Scientist: The target is a UspA domain-containing protein from a Clostridiales bacterium: MNKILIPIDQSEHSMKSFEYADQLYEKYQSEITVLNVQKKVYDGDKPADEILKRAEEYFNRREIPVVLRAEKTNDIAEKILEISEKDGFDLIIMTSHGMNAGKRLRLGSVTNKVVYHVKTPILVVK

The starting nanobody, numbered sequentially along its chain, is: QVQLQESGGGLVQPGGSLTLSCAASGYDFRYRGMGWFRQAPGKENEGVAAIGSLTGAETYADSVKGRFTISRDNAKDTVYLRMNSLKPEDTAIYYCASLNGNKPRVKGVQYWGQGTQVTVSS

The predicted pose of the binder on its target:
């Protein structure tokens, strides 16, 4: 388990993904990349910097190296799939819900599309 | 290509001050931590200071805490090390580095600068 990709959005559910990556780092010393991908056309989301700052805070407090990455695209799920394959990630960790915690008990649309198409092992965190 | 170019080194008397600069190019400076390392003659590289990418969290080696200040300017893709109250044991080649994190650890270095000499003597 060498390279872990953690796609995140502005939801608070991302913290659970970090906890699992933390445990894997303790065992495998994995390289951790936290990725925020947003659509180019509309911009109702928080700036990538605000979103990624939470990841930096989490991993820095625990003295775990982290790579931060931001992308803008027309298809978020496809960009995640492209990055996972092109950059040779061994595991993707994503949450089952996107933005509205507690509203729904099913996979968010991005997570669902990634799960359907992904060739990289994926851990979906509830 | 990635380049880290240090400047501001030189000769200074004990108790004096210097400010080192490091201009970065060829990568996404905003999303990388930055650090300063030094290597004194006959010694291994040691981390001096680091600053986080988005948090701006600063970390210092105990030997320089209170005397050195790291800062960054993301508009200029530049990181600085202001060194006050310099001592002869601060004599070393100082290296700027990009980091996968905000700790000044050699293991976390992604790219190294060329180095600039700092000499503290009478």
């Amino acid at each position: 388990m060498n390279k872990i990709l953690i796609p995140i959005d502005q939801s608070e559910h991302s913290m659970k993904s970090f906890e699992y990556a933390d445990q894997l780092y303790e065992k495998y010393q994995s390289e951790i990349t936290v990725l925020n991908v947003q659509k180019k056309v509309y911009d109702g989301d928080k700036p990538a910097d605000e979103i990624l700052k939470r990841a930096e805070e989490y991993f820095n407090r625990r003295e775990i190296p982290v790579v931060l990455r931001a992308e803008k695209t027309n298809d978020i799920a496809e960009k995640i799939l492209e990055i996972s394959e092109k950059d040779g990630f061994d595991l993707i960790i994503m949450t089952s819900h996107g933005m509205n915690a507690g509203k729904r008990l099913r996979l968010g649309s991005v997570t669902n599309k990634v799960v359907y198409h992904v060739k990289t092992p994926i851990l979906v965190v509830k | 290509q990635v380049q880290l170019q240090e400047s501001g080194g030189g000769l200074v008397q004990p108790g004096g001050s210097l400010t080192l600069s490091c201009a970065a190019s060829g990568y996404d400076f905003r999303y990388r931590g930055m650090g300063w390392f030094r290597q004194a003659p006959g010694k291994e590289n040691e981390g001096v200071a680091a600053i986080g990418s988005l948090t701006g969290a600063e970390t210092y080696a105990d030997s320089v805490k209170g005397r050195f200040t790291i800062s960054r300017d993301n508009a200029k893709d530049t990181v600085y090390l202001r060194m006050n109250s310099l001592k002869p044991e601060d004599t070393a080649i100082y290296y700027c580095a990009s980091l996968n994190g905000n700790k000044p650890r050699v293991k976390g270095v992604q790219y190294w600068g060329q180095g600039t000499q700092v000499t503290v003597s009478s």

Colleague: Every structure and outcome here is predicted, and none rests on binding measurements.

Scientist: The first candidate has valine in place of Tyr31 in the binder's CDR1. The tyrosine hydrogen-bonds to the target's Asp49 and rests against it, Leu52, Leu68 and Ala70. Can this variant out-bind the baseline, our starting design?

Colleague: No, it is predicted to fall far short, and has no reliable placement on the target. Valine probably cannot cover that hydrophobic patch, and it has no hydroxyl to offer Asp49.

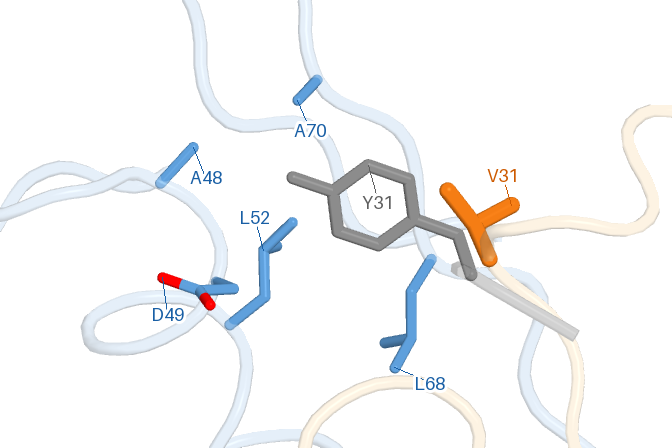
Valine in place of Tyr31 near the target's Asp49, Leu52 and Leu68, with the old side chain gray, the new one orange and target residues blue. Throughout, dashed lines are the polar contacts of just the one model drawn; the text goes by what most predictions agree on, which may be fewer bonds.

Scientist: Take arginine in place of Lys107, a CDR3 residue with no stable target contact. I claim variant and baseline bind about equally. True or false?

Colleague: True, as modelled. Arginine finds no lasting partner either, so keeping the charge seems to change little, although the binder's Arg30 stops packing against the target's Asp49.

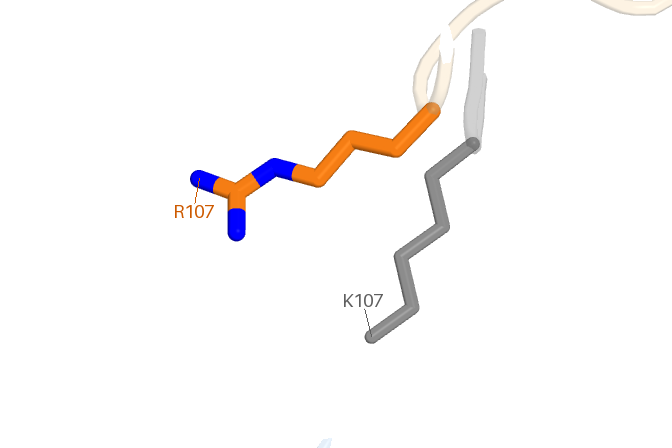
Arginine in place of Lys107, with no target residue near enough to draw.

Scientist: Arg105 in CDR3 forms a salt bridge with the target's Glu63. True or false: lysine in place of Arg105 changes binding very little.

Colleague: True in the prediction. Lysine only grazes Glu63, and the binder's Arg30 again loses its packing on Asp49. The Glu63 salt bridge seems to contribute little.

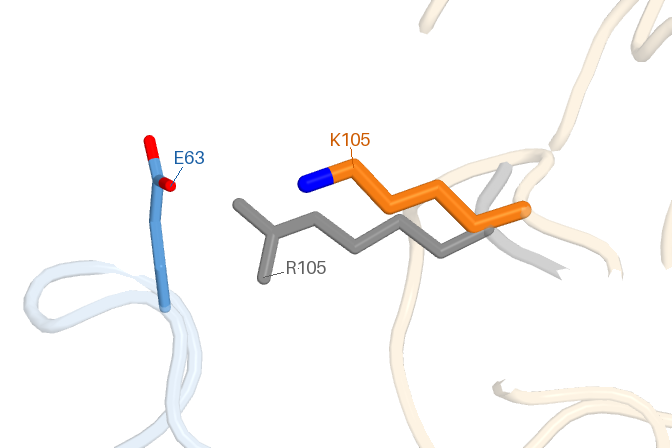
Lysine in place of Arg105, with the target's Glu63.

Scientist: Arg30 in CDR1 lies against the target's Asp49 and forms a salt bridge with it. Is valine in place of Arg30 an upgrade?

Colleague: No, a predicted downgrade, with the binding position left uncertain. Valine is short and uncharged, so losing this charge pair is the likely cost.

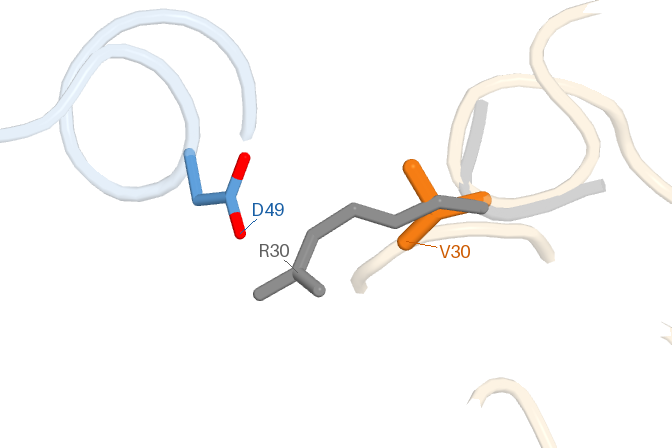
Valine in place of Arg30, with the target's Asp49.

Scientist: Arg32 in CDR1 hydrogen-bonds to the backbone of the target's Leu68. Is leucine in place of Arg32 harmful or helpful?

Colleague: Neither; it is computed to be roughly neutral. Leucine makes no consistent contact, but the binder's Tyr27 now bonds to the Leu68 backbone, which may compensate.

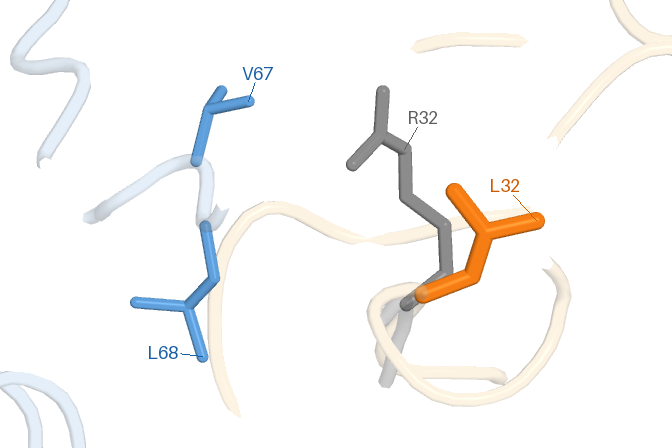
Leucine in place of Arg32, with the target's Val67 and Leu68.

Scientist: Thr55 in CDR2 sits against the target's helix at Glu56 and Glu57, its backbone hydrogen-bonded to Glu56. Is glutamine in place of Thr55 deleterious?

Colleague: Yes, severely so in the prediction, and no dependable bound arrangement emerges. The longer side chain may not fit where the loop lies so close to the helix.

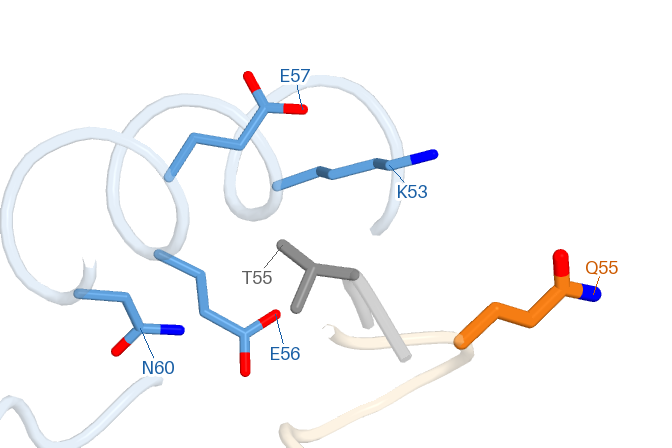
Glutamine in place of Thr55, overlaid on the earlier design's pose, with the target's Lys53, Glu56, Glu57 and Asn60.

Scientist: Back to the binder's salt bridge with the target's Glu63. Can asparagine in place of Arg105 out-bind the baseline?

Colleague: No, the prediction is a tie. Asparagine has no persistent target contact, which suggests that even the positive charge is dispensable here.

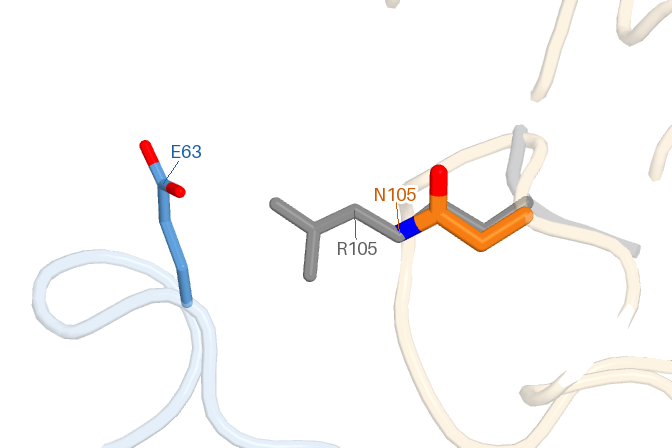
Asparagine in place of Arg105, with the target's Glu63.

Scientist: Ser53 in CDR2 hydrogen-bonds to the target's Glu56 through both backbone and side chain. With leucine in place of Ser53, I claim binding stays about equal. True or false?

Colleague: False; the variant is predicted to bind far worse, and cannot be placed with confidence. Leucine's bulk could push the loop away from Glu56.

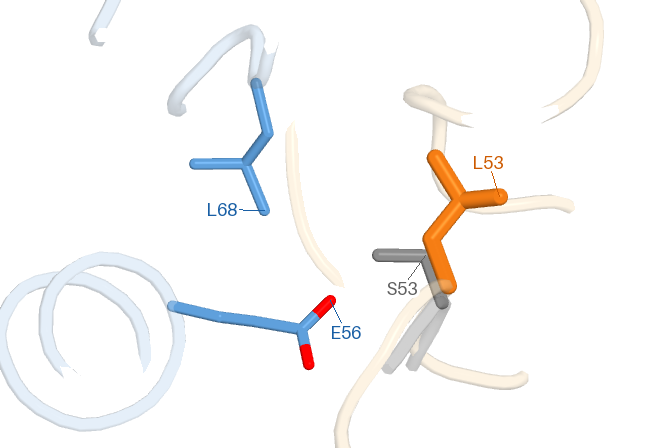
Leucine in place of Ser53, with the target's Glu56 and Leu68.

Scientist: Gly33 in CDR1 has no regular contact with the target. True or false: glutamine in place of Gly33 changes binding very little.

Colleague: False; predicted binding improves, and this becomes the baseline. Glutamine lies against the target's Glu56 and hydrogen-bonds to its Asn60, though the binder's Thr55 loses its packing on Glu57. The side chain apparently spans an empty gap and brings an amide to a polar partner.

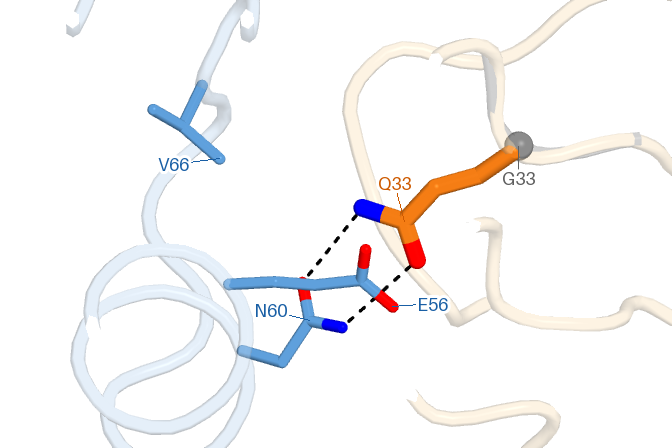
Glutamine in place of Gly33, with the target's Glu56, Asn60 and Val66.

Scientist: On that baseline, the binder's Ser53 still has its backbone and hydroxyl bonded to the target's Glu56. Is alanine in place of Ser53 an upgrade?

Colleague: Yes, a predicted upgrade, and it joins Gln33 in the baseline. Only the backbone bond remains. Given the leucine result, small size seems to matter more than the hydroxyl, though the contacts don't explain the gain.

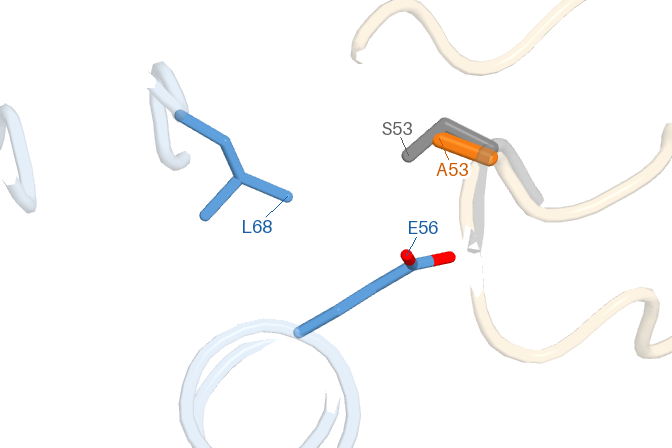
Alanine in place of Ser53, with the target's Glu56 and Leu68.

Scientist: Gly101 in CDR3 just brushes the target's Asn60. Is methionine in place of Gly101 harmful or helpful?

Colleague: Helpful, as modelled, so the baseline takes it too. Methionine settles against the target's Glu63 and Pro65. The binder also gains packing from Tyr31 to Asp49, Thr55 to Lys53 and Asn100 to Val66. A flexible, nonpolar side chain plausibly covers the target's loop and steadies the wider interface.

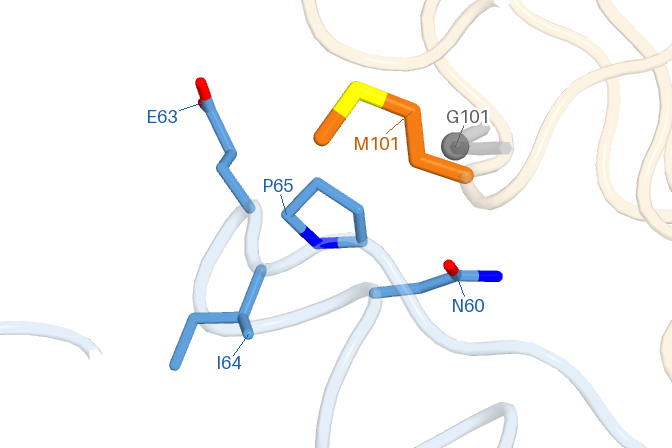
Methionine in place of Gly101, with the target's Asn60, Glu63, Ile64 and Pro65.

Scientist: Next door, the binder's Asn100 touches the target's Pro65 and Val66, with a backbone-to-backbone hydrogen bond to Val66. Is leucine in place of Asn100 deleterious?

Colleague: No, it is predicted to be neutral, so asparagine stays. Leucine keeps those contacts and adds the target's Val67, but the binder loses packing from Tyr31 to Asp49 and Met101 to Glu63. Gains and losses may cancel.

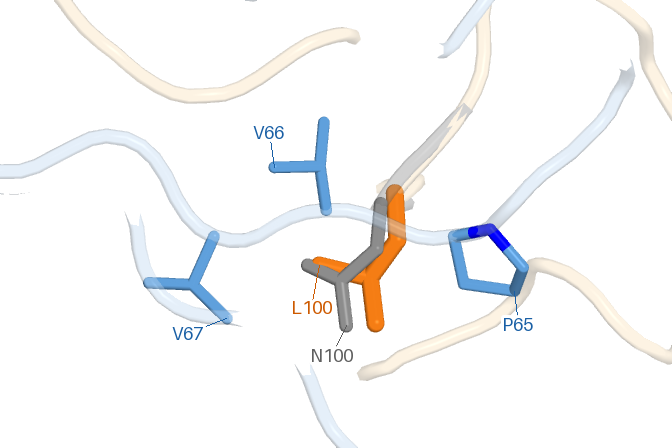
Leucine in place of Asn100, with the target's Pro65, Val66 and Val67.

Scientist: The binder's Thr55 now rests on the target's Lys53 and Glu56, bonding to Glu56 through backbone and side chain. Can serine in place of Thr55 out-bind the baseline?

Colleague: No, they tie in the prediction. Serine gives up the packing but keeps the hydrogen bonds, while the binder's Arg30 gains packing and a salt bridge with the target's Asp45. Unlike glutamine, a small hydroxyl residue seems to suffice.

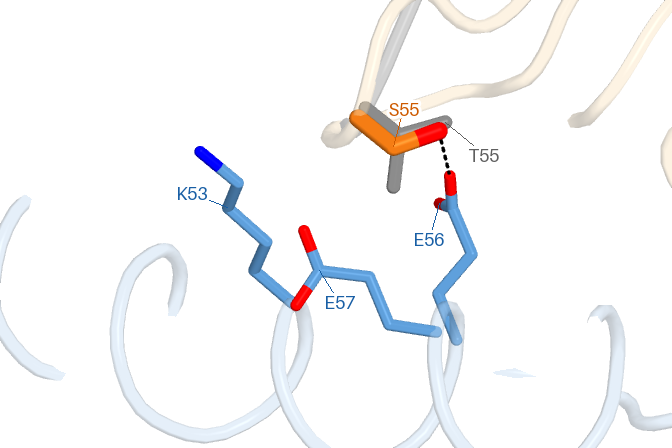
Serine in place of Thr55, with the target's Lys53, Glu56 and Glu57.

Scientist: Leu54 in CDR2 nestles against the target's Asp49, Leu52 and Lys53, with its backbone bonded to Glu56. I claim tyrosine in place of Leu54 binds about as well as the baseline. True or false?

Colleague: False; predicted binding is far worse. Tyrosine keeps those contacts and even reaches the target's Leu68, but Asp49 loses its salt bridge with the binder's Arg30 and both its hydrogen bond and packing with Tyr31. The larger ring probably crowds CDR1 away from Asp49.

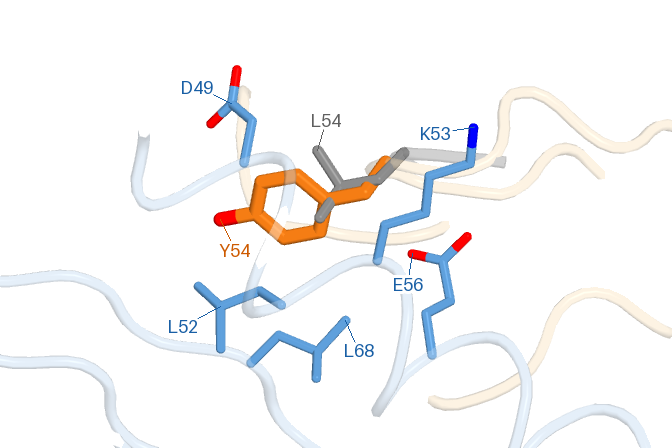
Tyrosine in place of Leu54, with the target's Asp49, Leu52, Lys53, Glu56 and Leu68.

Scientist: The binder's Met101 lies on the target's Glu63 and Pro65. True or false: arginine in place of Met101 changes binding very little.

Colleague: False; modelled binding deteriorates. Arginine keeps Pro65 but forms no salt bridge with Glu63. The binder also loses packing from Thr55 to Lys53 and Asn100 to Val66, plus the Asn102 backbone bond to Asn60. This spot appears to prefer nonpolar cover to charge, despite the nearby acid.

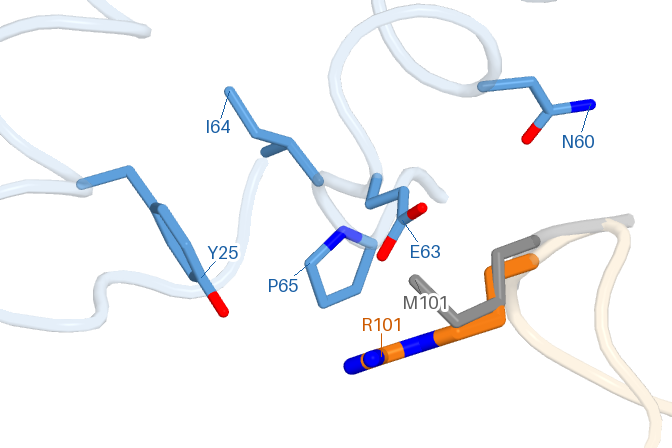
Arginine in place of Met101, with the target's Asn60, Glu63 and Pro65.

Scientist: In this baseline, the binder's Arg32 only skims the target's Val67. Is asparagine in place of Arg32 an upgrade?

Colleague: No, more of a sidegrade in the prediction. Asparagine holds no stable contact, and as with leucine, the interface seems to need little from this side chain.

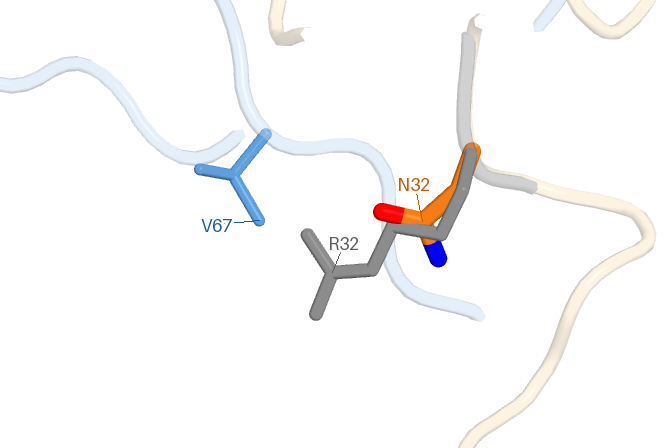
Asparagine in place of Arg32, with the target's Val67.

Scientist: Which design comes out best overall?

Colleague: The one carrying Gln33, Ala53 and Met101. It is predicted to bind far better than the start, with a confidently modelled interface: QVQLQESGGGLVQPGGSLTLSCAASGYDFRYRQMGWFRQAPGKENEGVAAIGALTGAETYADSVKGRFTISRDNAKDTVYLRMNSLKPEDTAIYYCASLNMNKPRVKGVQYWGQGTQVTVSS

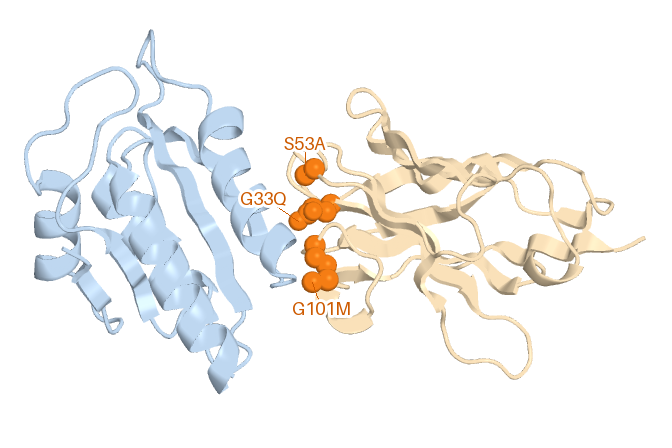
The whole final complex, with the target pale blue, the binder pale orange and side chains that differ from the start as orange spheres.

Scientist: So what does this target want from a binder?

Colleague: The predictions favor keeping the binder's Arg30 and Tyr31 engaged with the target's Asp49, with the aromatic ring covering Leu52, Leu68 and Ala70. In CDR2, they favor compact residues whose backbones bond to the target's Glu56: alanine at 53, leucine at 54, and threonine or serine at 55. They reward filling gaps with suitable chemistry, namely glutamine at binder position 33 for the target's Asn60, and methionine at 101 for its Glu63 and Pro65. Binder positions 32, 100, 105 and 107 tolerate the substitutions tried.

The predictions argue against valine at binder positions 30 or 31, larger side chains at 53 through 55, and arginine at 101. An added contact is unlikely to pay if it disrupts the binder's hold on Asp49.